# Designing a minibinder against an S-protein homolog from Linum

Target, the Linum S-protein homolog: MAAVHKNLLPAVVLATALIVMAHPSTQKTIQITNKLSSKILIVHCGCQHVDLGGRTVEIDANYEWSFVPDTFGWSVFRCNLTVEDKRLSLVTFDKAKYHKELNFNYWVVYDDGVYGTDSIGIGERFIGGWK

Starting minibinder: MYWIIVVETEEGNFEVYAIRPGDDKDDKLKAIVEDLEGIDVKSIRIWVEDPDKFKEEAEEVKSFLQFLLKQKLGQTLSNIELKELN

Predicted structure:
């Protein structure tokens, strides 16, 4: 009984780890989170051939999209962010440029502008302010 | 020719798929619908390179997606739009 349980437990852990690591390669998910103190964020994202349309993002909500970067040679997603009458244009993904902060997967919008990060709440870097 | 399928979920998120020249279009559409299992679909937008020349084929893709969503996922979706690639 105990030996069977111990053997099964390691196998289950290994299989679980393999399943988690065995997902589609090259798929990318970009996320924008509204952390404004009191306002709704409007996000309008797209790329050369695709307009995802305008979206309202409530406080503490997020908005995300997934794609495979190499499918069409598409390499750039761009978003226009709007808070009331203030605007910011942001490149949220640029495959052709590495070593640049524009490759963050997570973008967080605060009252003073947009931040990029690999982990929300940790190491957030200021990208740009409202215009 | 290229096809771009943009799936909007009821949660307001997007799944963006492409079908490249030389792909088996029907197999790719089946794979897309299988990938949507467990996801509530709000709308689909289909971009094609030259919709005026391929209008009948584009309408067939729309109909096939509707059929697959109903058959495989039990979803009836009327909000499927055809768009021209820029």
């Amino acid at each position: 009984m105990a030996a069977v349980h111990k053997n099964l437990l390691p196998a289950v852990v290994l299989a679980t780890a393999l399943i988690v690591m065995a997902h589609p390669s090259t798929q990318k998910t970009i996320q924008i989170t509204n952390k404004l103190s009191s306002k709704i964020l409007i996000v309008h994202c797209g790329c050369q051939h695709v307009d995802l349309g305008g979206r309202t993002v409530e406080i503490d909500a997020n908005y995300e999209w997934s794609f495979v970067p190499d499918t069409f040679g598409w390499s750039v997603f761009r978003c226009n962010l709007t808070v009331e009458d203030k605007r910011l244009s942001l490149v949220t993904f640029d495959k052709a440029k590495y070593h640049k902060e524009l490759n963050f997967n997570y973008w967080v919008v605060y009252d003073d502008g947009v931040y990029g990060t690999d982990s929300i709440g940790i190491g957030e870097r200021f990208i740009g302010g409202w215009k | 020719m290229y096809w771009i399928i943009v799936v909007e979920t009821e949660e307001g998120n997007f799944e963006v798929y492409a079908i490249r020249p030389g792909d088996d279009k029907d197999d790719k559409l089946k794979a897309i619908v299988e990938d949507l299992e467990g996801i509530d679909v709000k709308s689909i937008r289909i971009w094609v390179e030259d919709p005026d020349k391929f209008k009948e084929e584009a309408e067939e893709v729309k109909s096939f997606l509707q059929f697959l969503l109903k058959q495989k996922l039990g979803q009836t979706l009327s909000n499927i739009e055809l768009k021209e690639l820029n």

All structures and binding outcomes here are computed predictions, not measurements.

## Asn86→Asp

What does a negative charge do at the binder's last residue? Asn86→Asp scores about level with the starting design, which remains the incumbent. The backbone of Asn86 forms a hydrogen bond with target His49, whereas Asp86 has no lasting contact. That bond seems to contribute little.

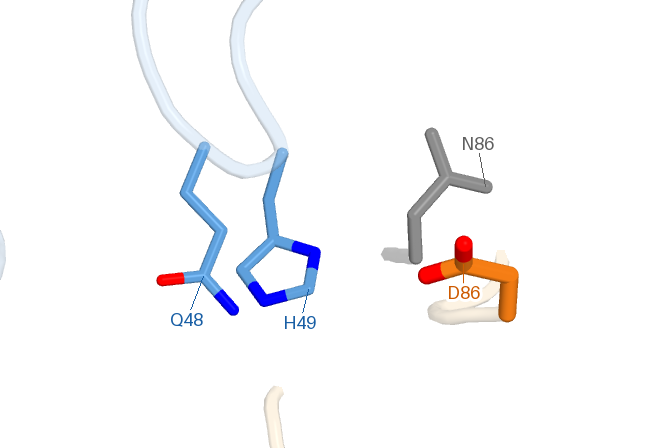
Binder Asn86→Asp near target Gln48 and His49, with the old side chain gray, the new one orange and target residues blue. These views use one predicted model apiece and draw its polar contacts as dashes; a bond that most other predictions lack is treated as absent in the text.

## Val16→Leu

How does a longer side chain fare on the binder's second strand? With Val16→Leu the predicted effect is strongly positive, and this candidate becomes the incumbent. Valine offers only backbone pairing with target Ser66. Leucine keeps that pairing and reaches target Leu52, Phe72 and Phe77, probably burying hydrophobic surface that valine leaves unfilled. Elsewhere, binder Glu15 gains a hydrogen bond to target Gln27, while binder Arg45 lets go of target Leu52.

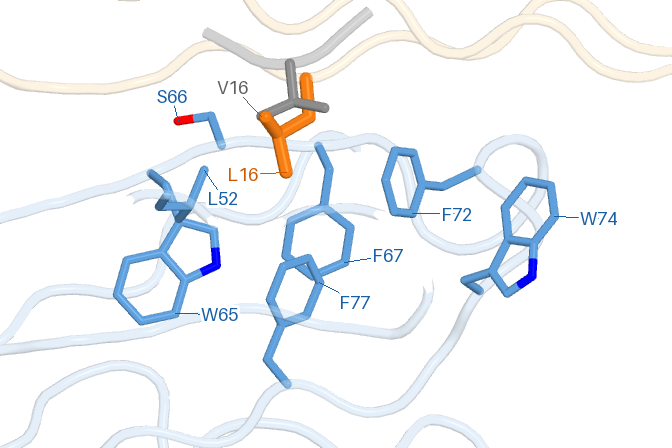
Binder Val16→Leu among target Leu52, Trp65, Phe67, Phe72, Trp74 and Phe77.

## Ala18→Pro

What happens with proline further along that strand? Ala18→Pro scores far below the incumbent. Contact moves from target Phe72 to Trp74, and the Glu15 hydrogen bond disappears, although binder Arg20 gains a salt bridge with target Asp70. Proline restricts the backbone and lacks an amide hydrogen, so it may distort the strand.

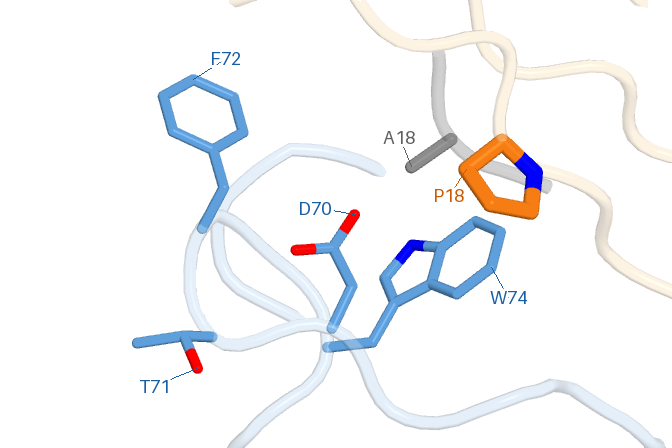
Binder Ala18→Pro beside target Asp70, Thr71, Phe72 and Trp74.

## Phe14→Lys

Can a charged side chain replace an aromatic ring on the same strand? The predicted effect of Phe14→Lys is negative. Phenylalanine rests against target Leu52, Tyr63 and Trp65 while its backbone pairs with target Glu64 and Ser66. Lysine keeps the pairing and adds hydrogen bonds to Tyr63 and the Leu52 backbone, but its nonpolar contact shrinks to Tyr63. The polar bonds apparently do not repay the lost hydrophobic cover.

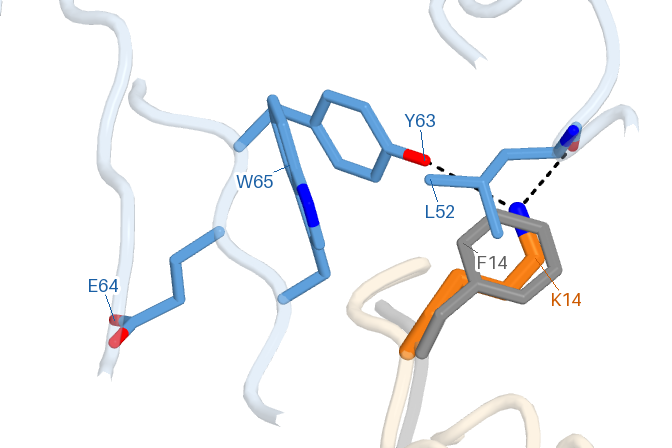
Binder Phe14→Lys with target Leu52, Tyr63, Glu64 and Trp65.

## Phe14→Ile

What about an aliphatic residue here? Phe14→Ile scores far below the incumbent. Isoleucine retains the backbone pairing and the contacts with target Tyr63 and Trp65, but misses Leu52. Binder Asn13 also loses its hydrogen bond to the target Glu64 backbone. Isoleucine branches at its first side-chain carbon, which may put its bulk in the wrong place.

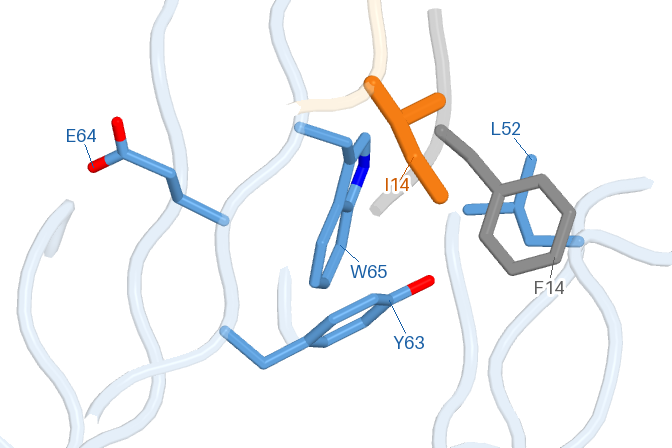
Binder Phe14→Ile with target Leu52, Tyr63, Glu64 and Trp65.

## Ile4→Gly

What follows from removing a side chain on the binder's first strand? Ile4→Gly scores above the incumbent and is carried forward alongside Leu16. Isoleucine lies against target Val50, Phe72 and Trp74, whereas glycine only grazes Trp74. Meanwhile target Asp70 gains a hydrogen bond from binder Tyr2 and a salt bridge with binder Arg20. Removing bulk may let the target's loop settle into a better fit.

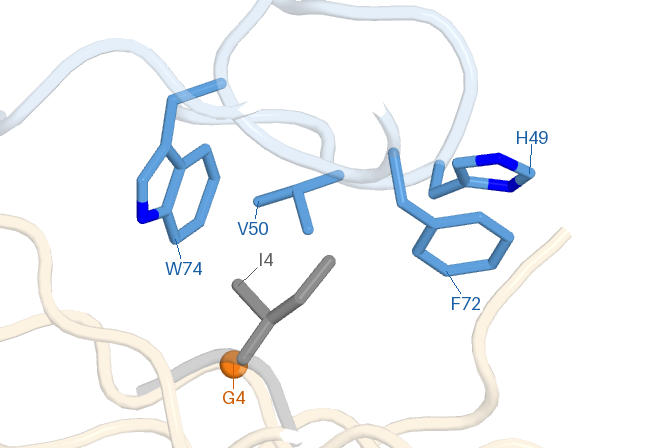
Binder Ile4→Gly near target His49, Val50, Phe72 and Trp74.

## Phe14→Trp

How does position 14 respond to a larger ring system? For Phe14→Trp the predicted effect is strongly negative. The complex cannot be modelled with confidence, so there are no new contacts to compare. Tryptophan may be too large for the space beside target Leu52, Tyr63 and Trp65, though that remains a guess.

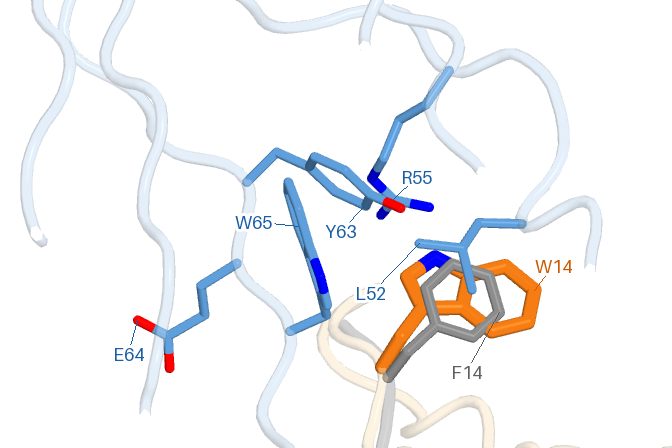
Binder Phe14→Trp with target Leu52, Arg55, Tyr63, Glu64 and Trp65.

## Leu16→Ile

Are leucine and its isomer interchangeable at position 16? Leu16→Ile falls far below the incumbent. Leucine now sits against target Phe67, Trp74 and Phe77. Isoleucine keeps both phenylalanines and the Ser66 pairing but trades Trp74 for Trp65, and binder Tyr2 loses target Asp70 and Gly73. Valine and isoleucine both branch next to the backbone, so the site seems to prefer leucine's more distant fork.

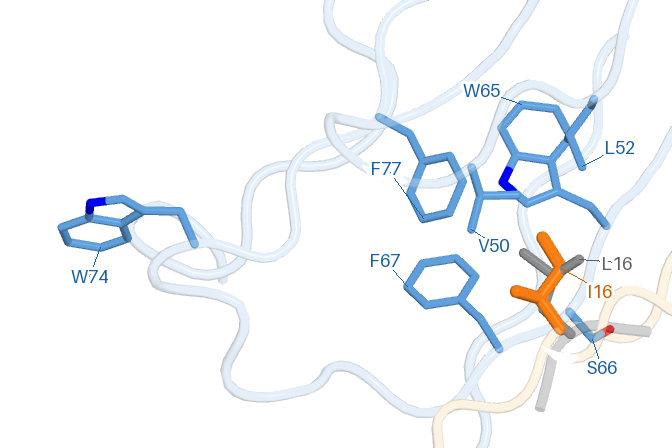
Binder Leu16→Ile among target Leu52, Trp65, Phe67, Trp74 and Phe77.

## Phe14→Ile with Gly4 present

How does isoleucine at position 14 behave now that the binder carries Gly4? Phe14→Ile again scores far below the incumbent. It touches target Arg55 as well as Tyr63 and Trp65, but still gives up Leu52. Binder Tyr2 loses target Asp70 and Gly73, and new contacts from binder Ala18 and Asn86 do not compensate. The repeat supports a mismatch of shape.

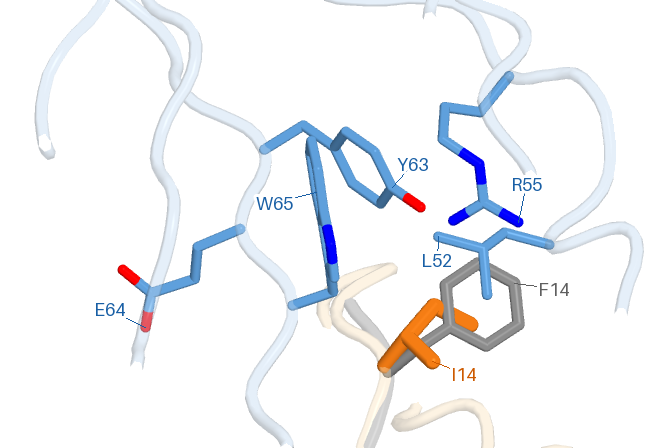
Binder Phe14→Ile near target Leu52, Arg55, Tyr63 and Trp65, with the old binder laid onto the new pose.

## Asp35→Ile

What does a hydrophobic substitution do in the binder's first helix? Asp35→Ile has a strongly negative predicted effect. Neither residue makes lasting contact with the target, although the bond from binder Tyr2 to target Asp70 disappears. The local contacts do not explain the drop.

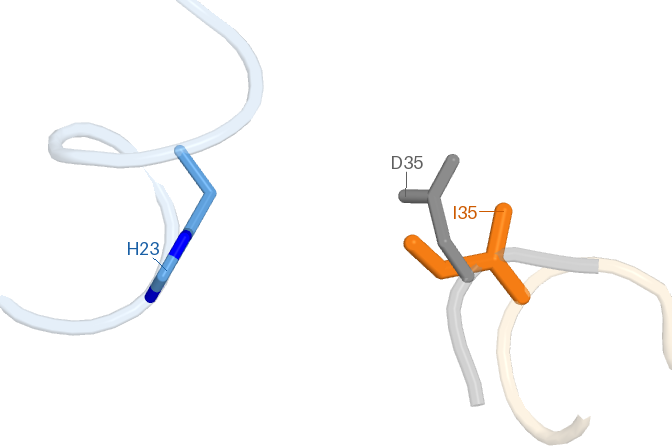
Binder Asp35→Ile with target His23.

## Arg20→Met

What if the loop after the second strand exchanges a charge for a neutral side chain? Arg20→Met scores far below the incumbent, and its placement on the target is uncertain. Arginine forms a salt bridge with target Asp70, which methionine cannot do. That charge pair plausibly helps anchor this end of the interface.

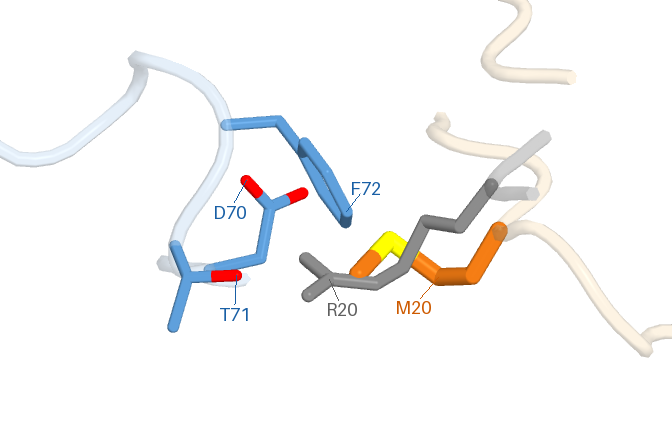
Binder Arg20→Met near target Asp70, Thr71 and Phe72.

## Phe14→Leu

How does leucine compare with the ring at position 14? The predicted effect of Phe14→Leu is positive, and it joins Gly4 and Leu16 in the new incumbent. Leucine preserves the contacts with target Leu52, Tyr63 and Trp65, along with the backbone pairing. Binder Asn86 gains backbone pairing with target His49, though binder Arg45 now lies near the like-charged target Arg55. Leucine may fit more comfortably than a ring while still reaching Leu52, which isoleucine misses.

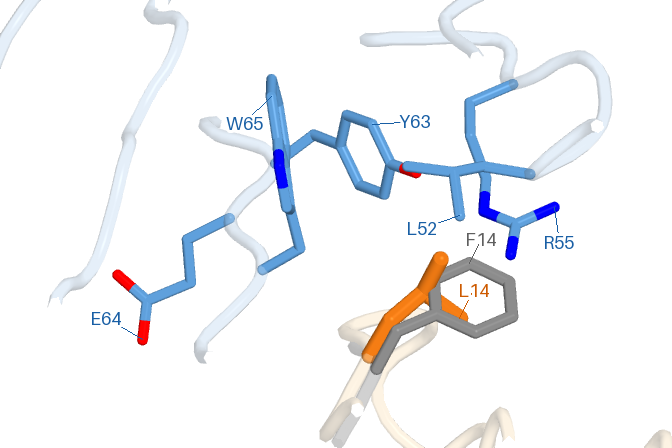
Binder Phe14→Leu with target Leu52, Arg55, Tyr63, Glu64 and Trp65.

## Glu15→Gln

Does the charge between the binder's two strand leucines matter? Glu15→Gln leaves the prediction essentially unchanged, and the incumbent keeps glutamate. Glutamate only brushes target Gln27 and Ser66, and glutamine brushes Ser66 alone. Such marginal contact fits a charge that adds little.

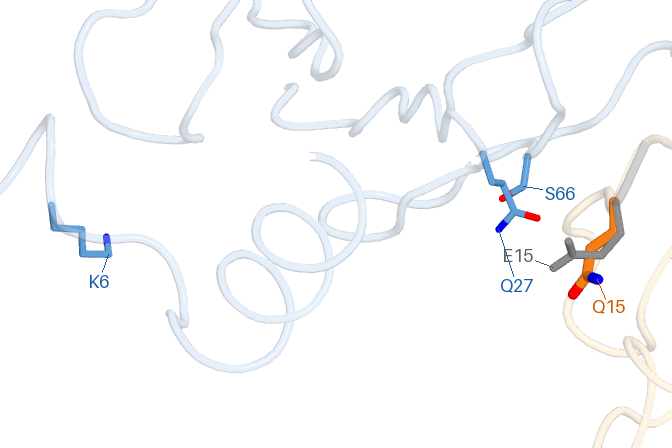
Binder Glu15→Gln near target Lys6, Gln27 and Ser66.

## Asp35→Leu

What does leucine, a good helix former, do at position 35? Asp35→Leu scores far below the incumbent. Aspartate has no stable target contact, and leucine only skims target Val20, so the interface offers no clear explanation. Since isoleucine also lowers the prediction, aspartate may matter to the binder's own structure.

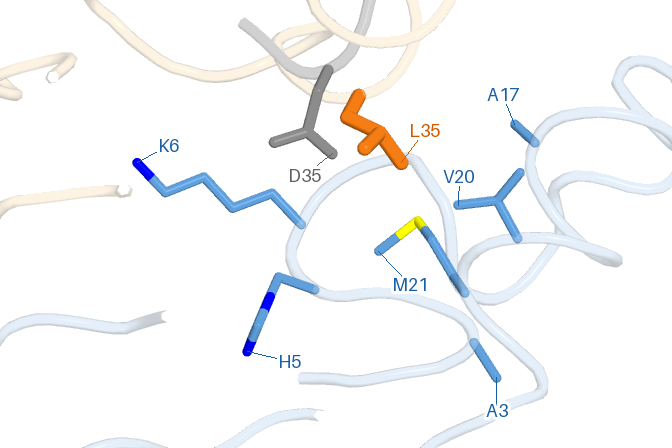
Binder Asp35→Leu with target residues including Ala17, Val20 and Met21.

## Trp47→Phe

Is a smaller aromatic residue enough on the binder's third strand? With Trp47→Phe, the predicted effect is strongly negative. Tryptophan spans target Val50 and Asp51, while phenylalanine covers only Val50. Binder Tyr2 also loses its bond to target Asp70. The broader ring system probably helps brace the binder against this target strand.

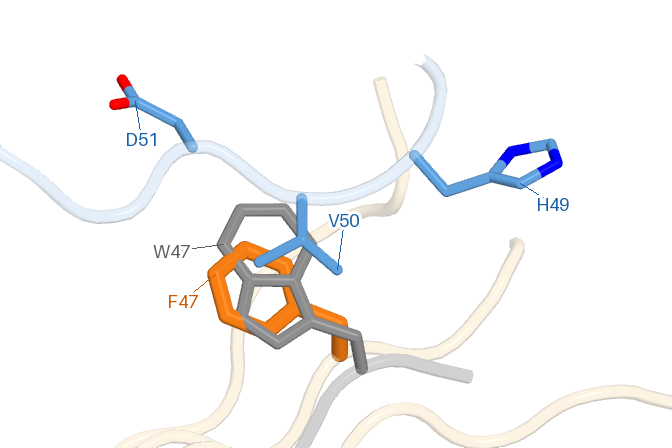
Binder Trp47→Phe beside target His49, Val50 and Asp51.

## Tyr17→Val

What happens when valine replaces a second-strand residue that bonds through its backbone? Tyr17→Val lands far below the incumbent. The hydrogen bond to target Trp74 gives way to a faint touch, and the binder shifts. Binder Ala18 gains contact with target Thr71, Phe72 and Trp74, but both Tyr2 and Arg20 lose target Asp70. The tyrosine side chain may help hold its backbone in position.

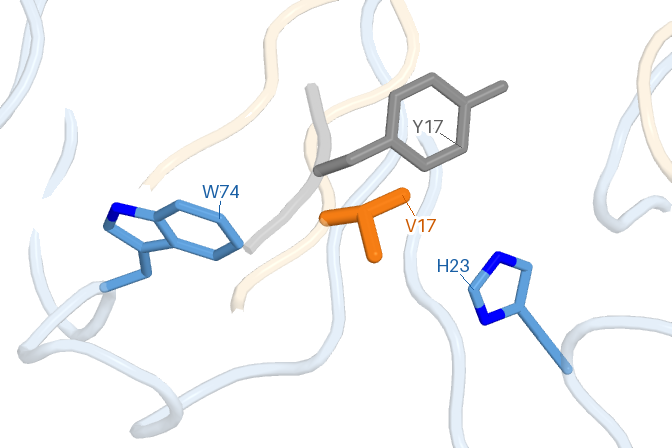
Binder Tyr17→Val with target His23 and Trp74.

## Leu14→Tyr

What does a ring with a hydroxyl offer at position 14? Leu14→Tyr scores far below the incumbent. Tyrosine keeps all of leucine's partners and adds a hydrogen bond to the target Leu52 backbone. However, binder Arg45 loses its own bond to that backbone, and binder Trp47 loses target Asp51. The longer side chain may disturb its neighbors on the third strand.

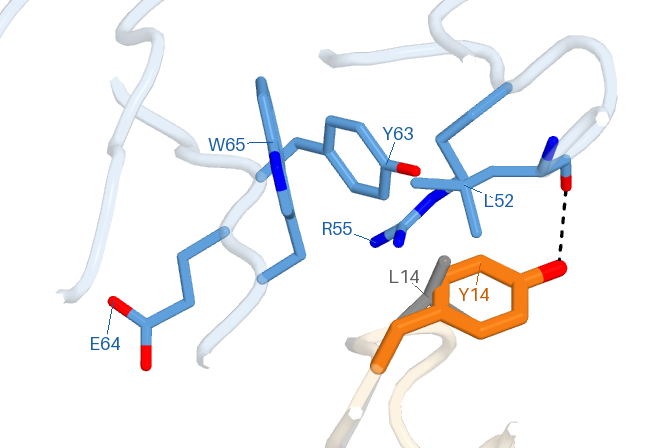
Binder Leu14→Tyr with target Leu52, Arg55, Tyr63, Glu64 and Trp65.

## Arg45→Tyr

Binder Arg45 sits near target Arg55, so what comes of replacing it with a neutral residue? The predicted effect of Arg45→Tyr is negative. Arginine forms hydrogen bonds with the backbone of target Asp51 and Leu52, whereas tyrosine finds no lasting partner. Binder Tyr2 also loses its bond to target Asp70. These bonds seem to outweigh any repulsion between the arginines.

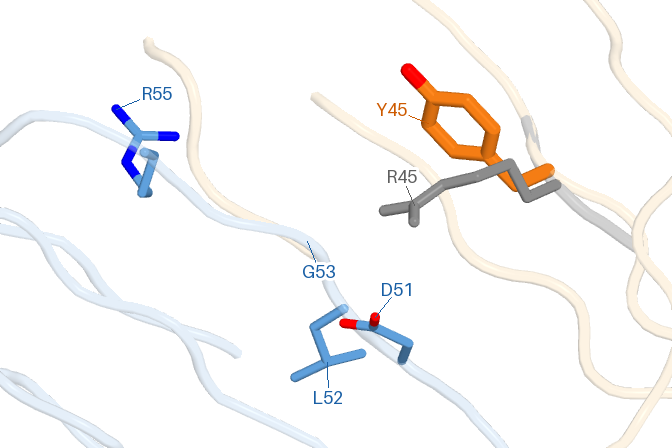
Binder Arg45→Tyr near target Asp51, Leu52, Gly53 and Arg55.

## Ile4→Gly + Phe14→Leu + Val16→Leu

The best design carries these three substitutions. It scores far above the start, and its interface is modelled with confidence.

Final minibinder: MYWGIVVETEEGNLELYAIRPGDDKDDKLKAIVEDLEGIDVKSIRIWVEDPDKFKEEAEEVKSFLQFLLKQKLGQTLSNIELKELN

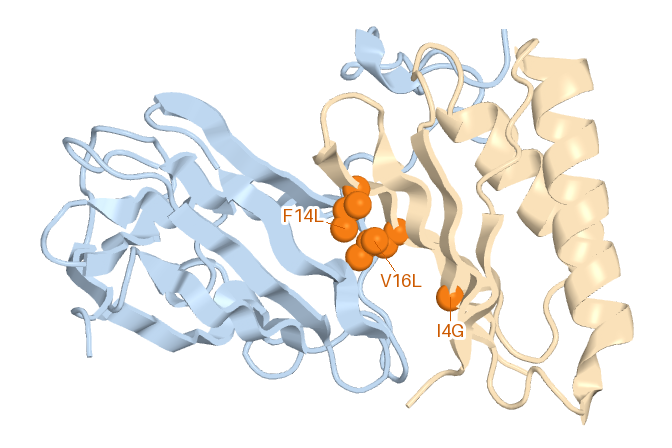
The final complex, with the target pale blue, the binder pale orange and side chains that differ from the start shown as orange spheres.

## What this target wants from a binder

The predictions favor a binder strand that pairs with the backbone of target Glu64 and Ser66 and presents leucines at positions 14 and 16. Binder Leu14 covers target Leu52, Tyr63 and Trp65, while binder Leu16 reaches target Leu52, Phe67, Trp74 and Phe77. Shape appears to matter as much as hydrophobicity, since isoleucine scores far lower at both positions.

Around this core, the predictions favor glycine over isoleucine at binder position 4, with binder Tyr2 and Arg20 engaging target Asp70. Binder Tyr17 is worth keeping for its backbone bond to target Trp74. On the third strand, Arg45 supplies hydrogen bonds to the backbone of target Asp51 and Leu52, and Trp47 supplies a broad ring against target Val50 and Asp51.

They disfavor lysine, tyrosine or tryptophan at binder position 14, proline at 18, and isoleucine or leucine at 35, even though Asp35 has no steady target contact. The charge changes tried at 15 and 86 make little predicted difference. An added hydrogen bond is no guarantee of a better prediction, because what a substitution disturbs elsewhere can outweigh what it gains.